# Reading a minibinder's interface with a heme NO-binding domain

The target is a heme NO-binding domain-containing protein from Pelagibius sp.

Target sequence: MLGYPFRPLLQAIEAAGGMAAVGEVKRRAGVPAGRTYRMSEVYSDTECQRVLAAAVDVLGRSAEEICDLWAAAFLEDTQKRFPTWYAMCADARALLECHPEIHDGFAASLTDPEASRAVAQKFRIEKRERELIVHYRSPNRLCRLYRALAQRVIAHYGDAADVEETQCLHRGDPECEFRIRWIS

Starting minibinder: GLTAEEMYARLDALYDELSARIDELDEDRRFMGIPALSYYRFVRARGLLGADAEKYEARRAHFERLAR

Modelled complex:
């Protein structure tokens, strides 16, 4: 997993529980206290899962609630770092339709071929007239984060759209599948 | 000013230059430039670019700064 997503996760934990919560989450997850996560380095998916599980325990919130806080922080950070992503797209569909290419762009920014391959595209998009079918498959199993991000992108542009999870890795399906439907 | 096609050709050339020099770039140029330009090329190829001229100019200025 790329280091970039860890940064807004830690920011969300700090906002919810202060620096004491960040320190305790790192301790429980077995993460070095000085770990700051470099944006272009790759970290293990198990480290990410341990941090998320520790945040659930320390903050006393569900994984879904933590992923919503994480998505909010991540959307805010991407608006600051990649303002042209949001400026280029007329609506949420344009941004969501091209989500796999964002991952390909991050992979292309890495100099280590193994790190680049580890960030490789995890999404496949089927385009229909008023909907997108999003297929997600990854060892990091972050379907809850993706759902929260998609909902917040829709809200950011003011689109009238719904997100339905039709398959879930956490229920034993072979991949997560989302149907995003535009109502107008 | 440049036409949209002239600006797109410049952005494509910039992406190719940064990609060819990837080992020489610092983290900021790699992480900020390449994903932004890769995504721009894809959104454009899909015909999904917004028509707002102000958004176009902001994108151009941003990418030109990354090219330096």
């Amino acid at each position: 997993m790329l280091g970039y997503p860890f940064r807004p996760l830690l920011q969300a934990i700090e906002a919810a529980g202060g620096m004491a919560a960040v320190g305790e989450v790192k301790r429980r997850a077995g993460v070095p206290a000085g770990r700051t996560y470099r944006m272009s380095e790759v970290y293990s998916d198990t480290e990410c899962q341990r941090v998320l599980a520790a945040a659930v325990d320390v903050l006393g919130r569900s994984a879904e609630e933590i992923c919503d806080l994480w998505a909010a922080a991540f959307l805010e950070d991407t608006q600051k770092r990649f303002p042209t992503w949001y400026a280029m797209c007329a609506d949420a569909r344009a941004l969501l339709e091209c989500h796999p290419e964002i991952h390909d762009g991050f992979a292309a920014s890495l100099t280590d071929p193994e790190a680049s391959r580890a960030v490789a595209q995890k999404f496949r998009i089927e385009k229909r007239e008023r909907e997108l079918i999003v297929h997600y498959r990854s060892p990091n199993r972050l379907c809850r984060l993706y759902r929260a991000l998609a909902q917040r992108v829709i809200a950011h542009y003011g689109d009238a759209a719904d997100v339905e999870e039709t398959q879930c890795l956490h229920r034993g399906d072979p991949e997560c599948e989302f149907r995003i439907r535009w109502i107008s | 000013g440049l036409t949209a096609e002239e600006m797109y050709a410049r952005l494509d050339a910039l992406y190719d230059e940064l990609s060819a020099r990837i080992d020489e770039l610092d983290e900021d140029r790699r992480f900020m430039g390449i994903p932004a330009l890769s995504y721009y090329r894809f959104v454009r190829a899909r015909g999904l670019l917004g028509a707002d001229a102000e958004k176009y100019e902001a994108r151009r200025a941003h990418f030109e700064r990354l090219a330096r």

All structures and outcomes here are computed, so every change in binding is a prediction rather than a measurement.

## The middle of the binder's second helix

The variant P35Q leaves predicted affinity about the same. The binder's proline lies against target G105, F106 and S109. Glutamine touches F82 and F106 and hydrogen-bonds to S109 and the F106 backbone, while the binder shifts position. These new bonds bring no net gain, and the starting design remains the template.

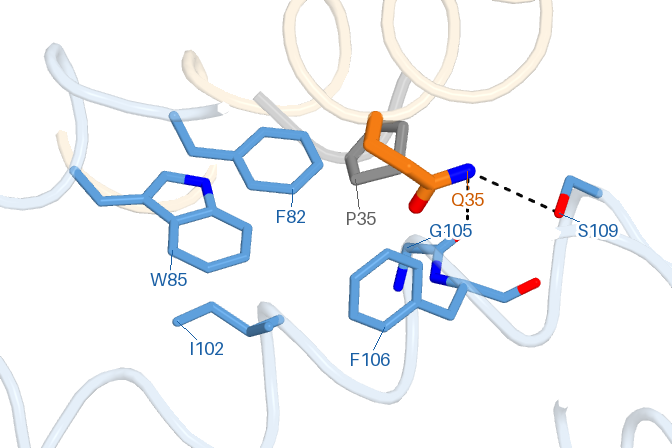
P35Q near target F82, F106 and S109, with the old side chain in gray, the new one in orange and target residues in blue. Each close-up shows one of several predicted models, with close polar atoms joined by dashes; some don't hold up in repeat predictions, and the text doesn't count them.

F42R comes out behind in the prediction. The binder's phenylalanine rests on target C98 and E101, whereas the arginine variant cannot be placed reliably. A positive charge might seem a good partner for E101, but the flat, nonpolar ring may matter more.

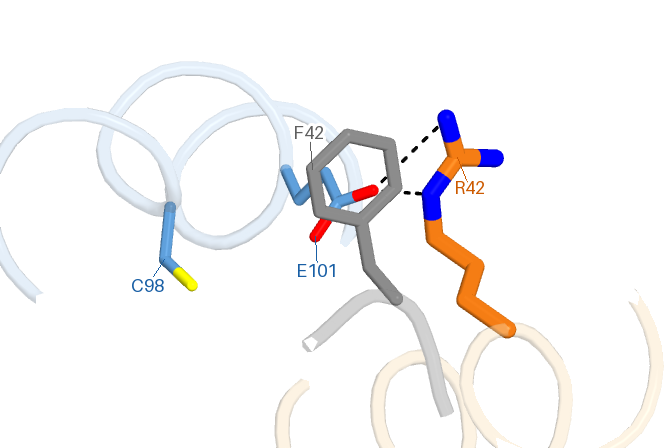
F42R beside target C98 and E101.

Combining F42M with L48A gives a poorer predicted binder. The pair removes both the ring over target C98 and E101 and a loop leucine that touches target A94. The binding mode becomes uncertain, and the loss cannot be assigned to either substitution.

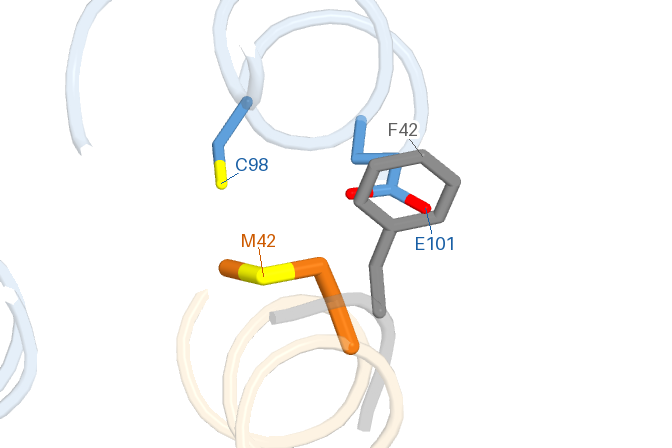
F42M with target C98 and E101.

## Around target T84 and M88

With Y39F and R59F together, predicted affinity increases greatly. The binder's Y39 reaches target W85, C89, L95, C98 and I102; in a shifted pose, F39 sits against T84, W85, M88 and C98. On the third helix, R59 touches T84, while F59 covers M88 as well. Binder D28, K55 and H62 also pick up target M39, M88 and P83, respectively.

Shedding a hydroxyl and a charge plausibly suits this largely nonpolar patch, though neither substitution can be credited alone. This variant becomes the template.

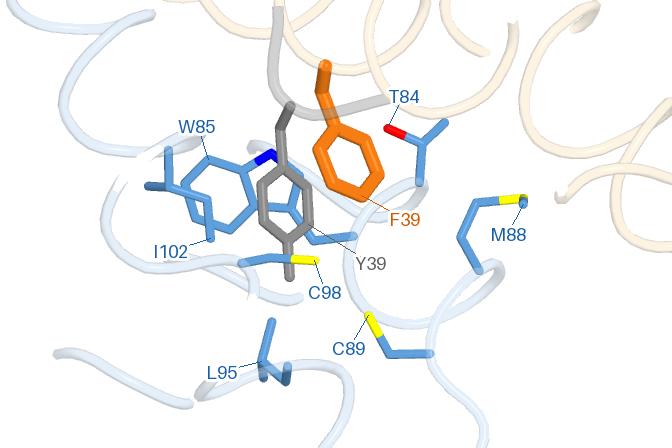
Y39F among target T84, W85, M88, C89, L95, C98 and I102.

## The rim of the interface

D28E is expected to reduce affinity sharply. The binder's aspartate, on the second helix, touches target M39. Glutamate keeps the charge and adds just one methylene, yet no dependable arrangement of the complex emerges. The contacts do not explain so large an effect.

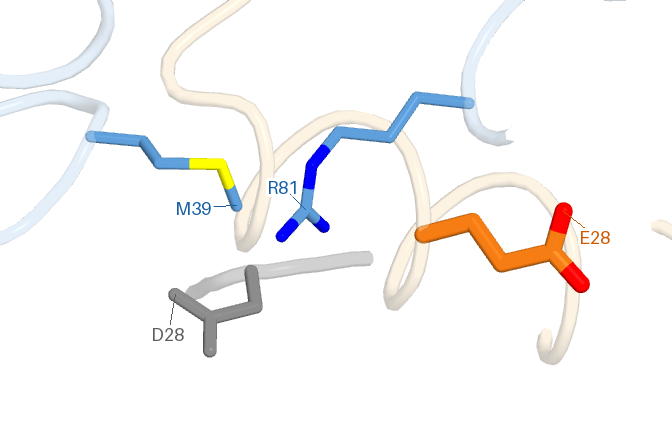
D28E laid onto the earlier design's pose, near target M39 and R81.

H62D makes little difference to predicted binding. Histidine and aspartate at this third-helix position both touch target P83 and T84, suggesting that the contact does not need a ring. The template keeps H62.

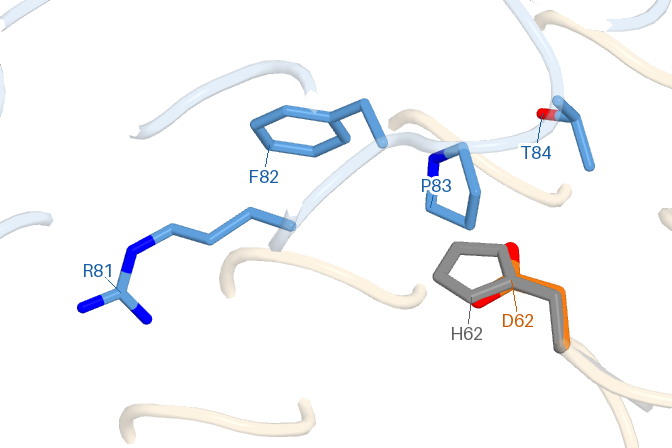
H62D alongside target R81, F82, P83 and T84.

The pair E27Q and F59P is predicted to destabilize the complex severely. Binder E27 forms a salt bridge with target R38, and F59 covers target T84 and M88. The variant gives up both the charge and the ring, and its placement is unclear. Proline may also disrupt the third helix, since it cannot donate a backbone hydrogen bond.

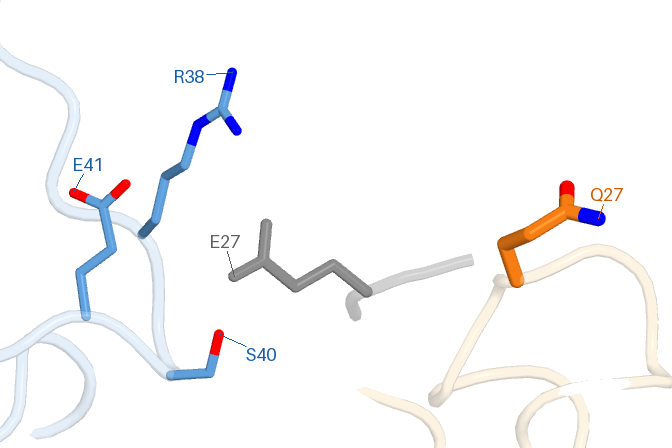
E27Q laid onto the earlier design's pose, by target R38, S40 and E41.

## Facing target F106, A108 and S109

For I34Q, predicted affinity decreases. On the binder's second helix, isoleucine and glutamine both contact target A108 and S109. With the partners unchanged, one possible explanation is that a branched hydrocarbon covers these small residues better than a polar amide does.

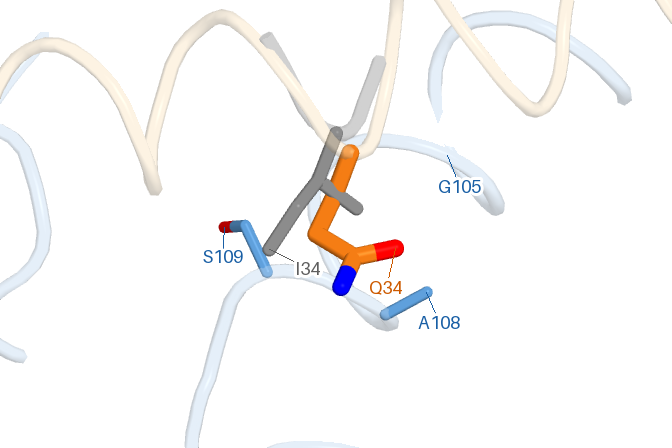
I34Q next to target G105, A108 and S109.

F31L is a poorer predicted binder than the template. The binder's phenylalanine spans target Y4, M39, S40 and F106, but leucine retains only S40. Binder D28 also loses target M39. Leucine is hydrophobic too, so the site probably calls for the ring's size and shape.

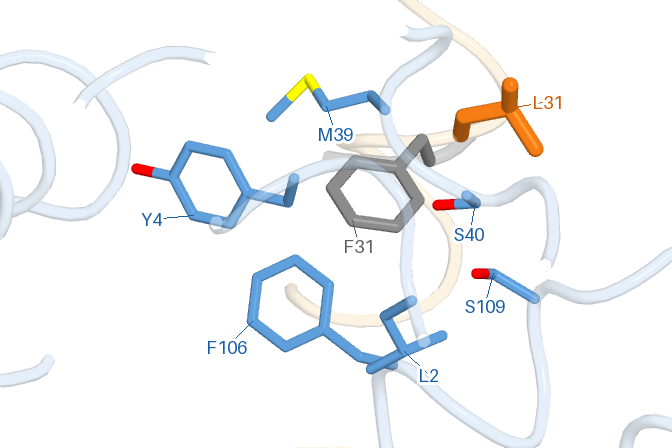
F31L amid target L2, Y4, M39, S40, F106 and S109.

A variant carrying I34A and H62R falls behind in the prediction. Alanine still meets target A108 and S109, though with less surface to offer than isoleucine. Where the binder's histidine rests on target P83 and T84, arginine only grazes them and R81. Binder R30 gains a hydrogen bond to the target's S109 backbone, but D28, P35 and F42 each lose contact with part of the target. Either substitution could be responsible.

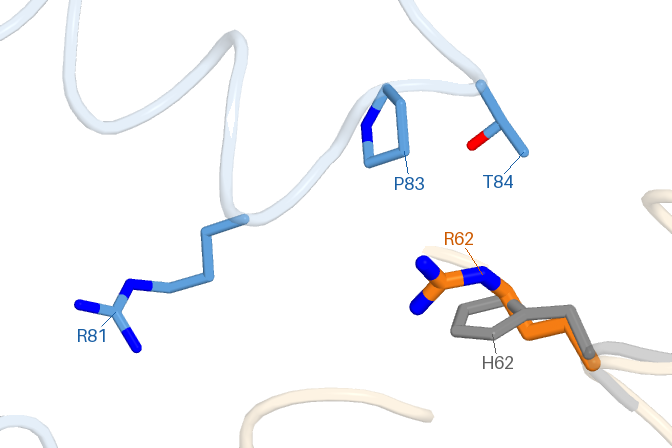
H62R near target R81, P83 and T84, with the old binder laid onto the new pose.

## The target loop around R38

Together, E27W and S38N are expected to reduce affinity. Tryptophan gives up the binder's salt bridge to target R38 and merely brushes R38 and S40. Binder position 38 remains a marginal contact, moving from target E101 and G105 to G105 and A108. Losing a polar anchor for little new packing is a plausible cause, although the asparagine may contribute.

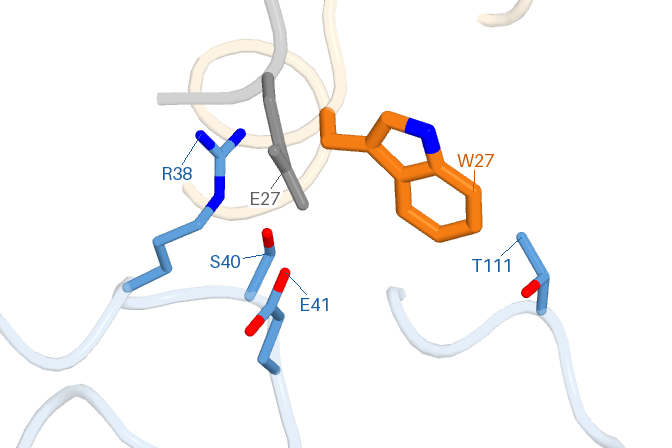
E27W with target R38, S40, E41 and T111.

Predicted affinity drops steeply with E27M and L49Q. Methionine lies against target S40 but cannot replace the salt bridge to R38. In the binder's loop, L49 has a faint contact with target M88, and glutamine has no lasting partner. Binder P35 and H62 also lose target F82 and P83, respectively. The lost bridge may matter, but the two substitutions' effects cannot be separated.

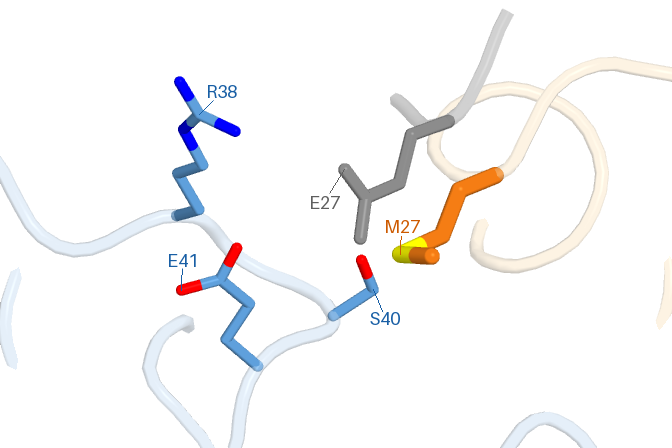
E27M beside target R38, S40 and E41.

## The central groove around target W85 and F106

The combination of F39N and R46F is predicted to destabilize the complex. Binder F39 covers target T84, W85, M88 and C98; asparagine hydrogen-bonds to T84 and touches M88 but loses W85 and C98. Farther along the helix, R46 skims target E101, while phenylalanine finds no consistent contact. The new hydrogen bond may be poor compensation for a buried ring, though R46F could share the cost.

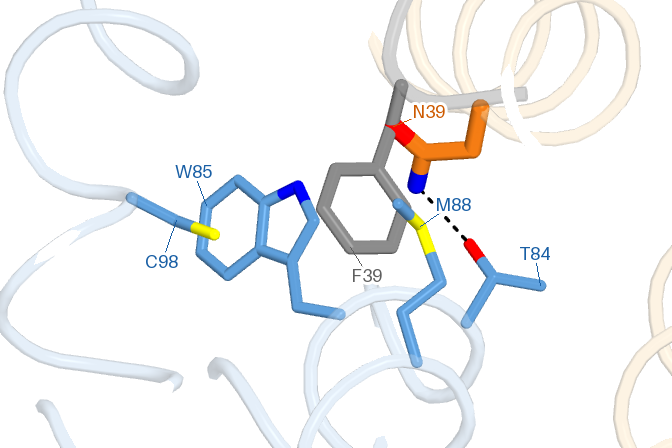
F39N among target T84, W85, M88 and C98.

P35Y with V43I comes out roughly level with the template in the prediction. Tyrosine keeps the proline's contacts with target F82, G105 and F106, adds W85 and S109, and hydrogen-bonds to W85 and the I102 backbone. Isoleucine touches target M88, just as valine does.

Meanwhile, binder F31, I34 and F39 lose target Y4, A108 and C98, respectively. The bulky ring may be costing its neighbors as much as it gains, and neither substitution is carried forward.

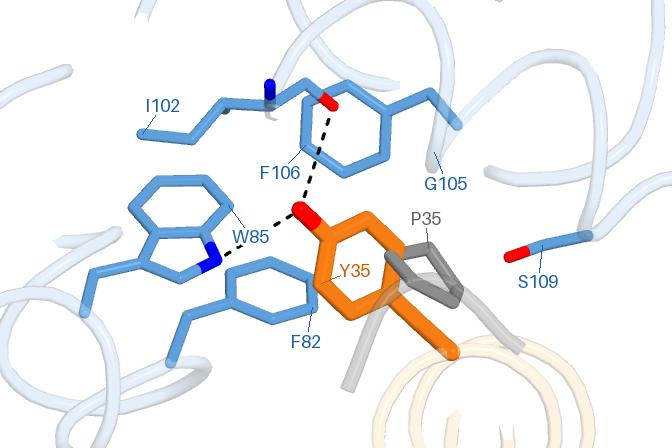
P35Y surrounded by target F82, W85, I102, G105, F106 and S109.

Pairing F31L with R46E gives a much poorer predicted binder. This time leucine holds target M39 and F106 but loses Y4 and S40. Glutamate at binder position 46 lacks even the arginine's light contact with target E101. The setback exceeds that of F31L alone, suggesting an added cost from R46E, perhaps because it brings negative charge near E101.

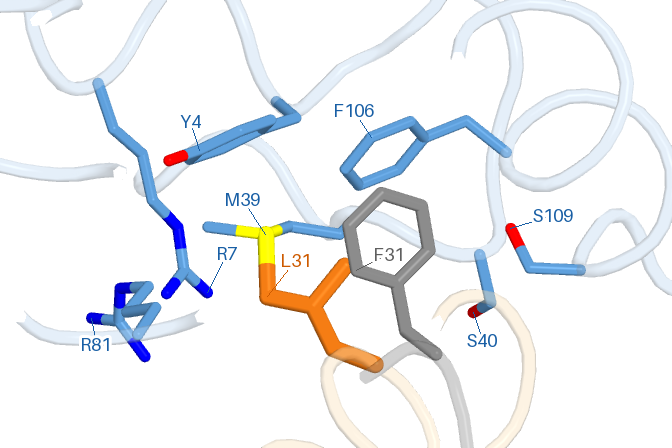
F31L with target Y4, R7, M39, S40, R81, F106 and S109.

P35Q, now on the template containing F39 and F59, is expected to enhance affinity. Glutamine preserves the proline's contacts with target F82, G105 and F106, and it hydrogen-bonds to W85 and the I102 backbone. Binder D28 gains a salt bridge to target R7 and F31 reaches target L2, although F39 loses target C98.

In the starting design, the same substitution bonds to S109 and the F106 backbone without benefit. The changed surroundings apparently steer the amide toward more useful partners. Tyrosine finds those partners too, but glutamine is slimmer and lets binder F31 and I34 keep their contacts. This variant becomes the template.

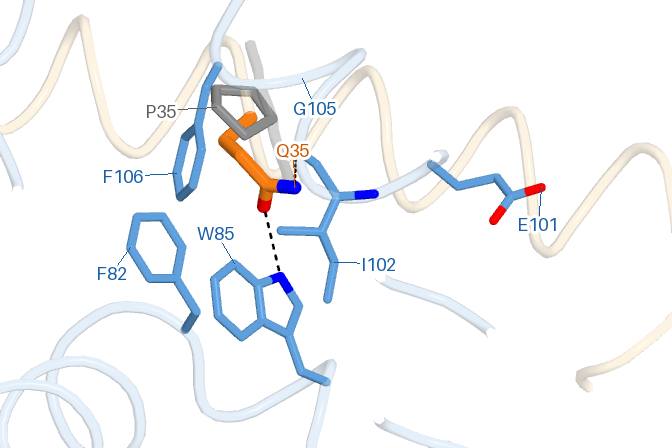
P35Q among target F82, W85, E101, I102, G105 and F106.

## Target R38 through E41

With E27H, predicted affinity is essentially unchanged. The binder's glutamate forms a salt bridge with target R38 but also sits near the like-charged E41. Histidine instead hydrogen-bonds to R38 and S40 and to the backbone of M39 and S40. These bonds, perhaps with relief from repulsion, seem to make up for the bridge, so a negative charge is not essential here. The template keeps E27.

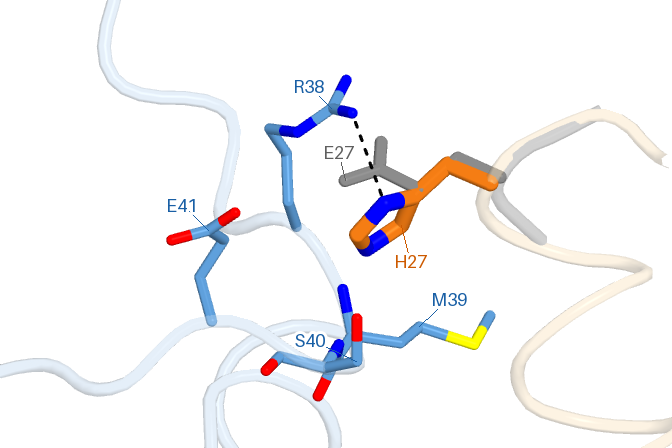
E27H against target R38, M39, S40 and E41.

## What this target wants from a binder

The best design carries P35Q, Y39F and R59F. It comes out far ahead of the start in the prediction, with a confidently modelled interface.

Final minibinder: GLTAEEMYARLDALYDELSARIDELDEDRRFMGIQALSFYRFVRARGLLGADAEKYEAFRAHFERLAR

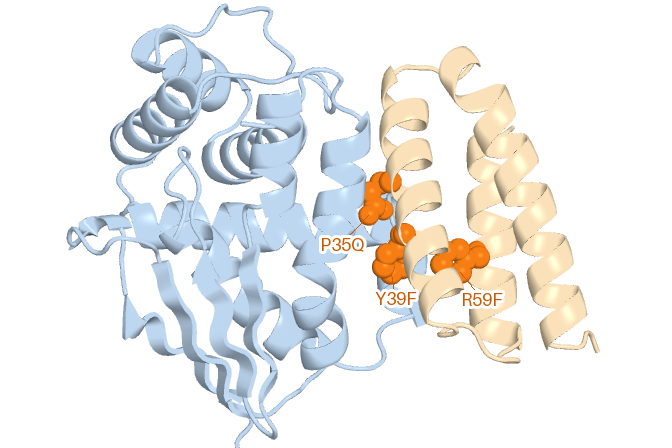
The whole final complex, with the target in pale blue, the binder in pale orange and side chains that differ from the start as orange spheres.

The predictions favor a second helix rich in aromatic contacts, supported by the third. Binder F31 spans target L2, Y4, M39, S40, F82, F106 and S109, and F42 covers target C98 and E101. Binder F39 and F59, favored as a pair, share the patch around target T84 and M88, with F39 also reaching W85 and I102. At binder position 34, hydrophobic isoleucine is preferred against target A108 and S109.

Polar side chains are favored where they have well-placed partners. With F39 and F59 present, binder Q35 bonds to target W85 and the I102 backbone. The short D28 pairs with target R7, and position 27 accepts either glutamate or a hydrogen-bonding histidine at the target's R38 loop. Binder position 62 tolerates histidine or aspartate.

The single substitutions argue against leucine at binder position 31, glutamine at 34, arginine at 42 and glutamate at 28. With less certainty, the paired ones argue against a small polar residue at 39, a nonpolar one at 27, a negative charge at 46 and proline at 59.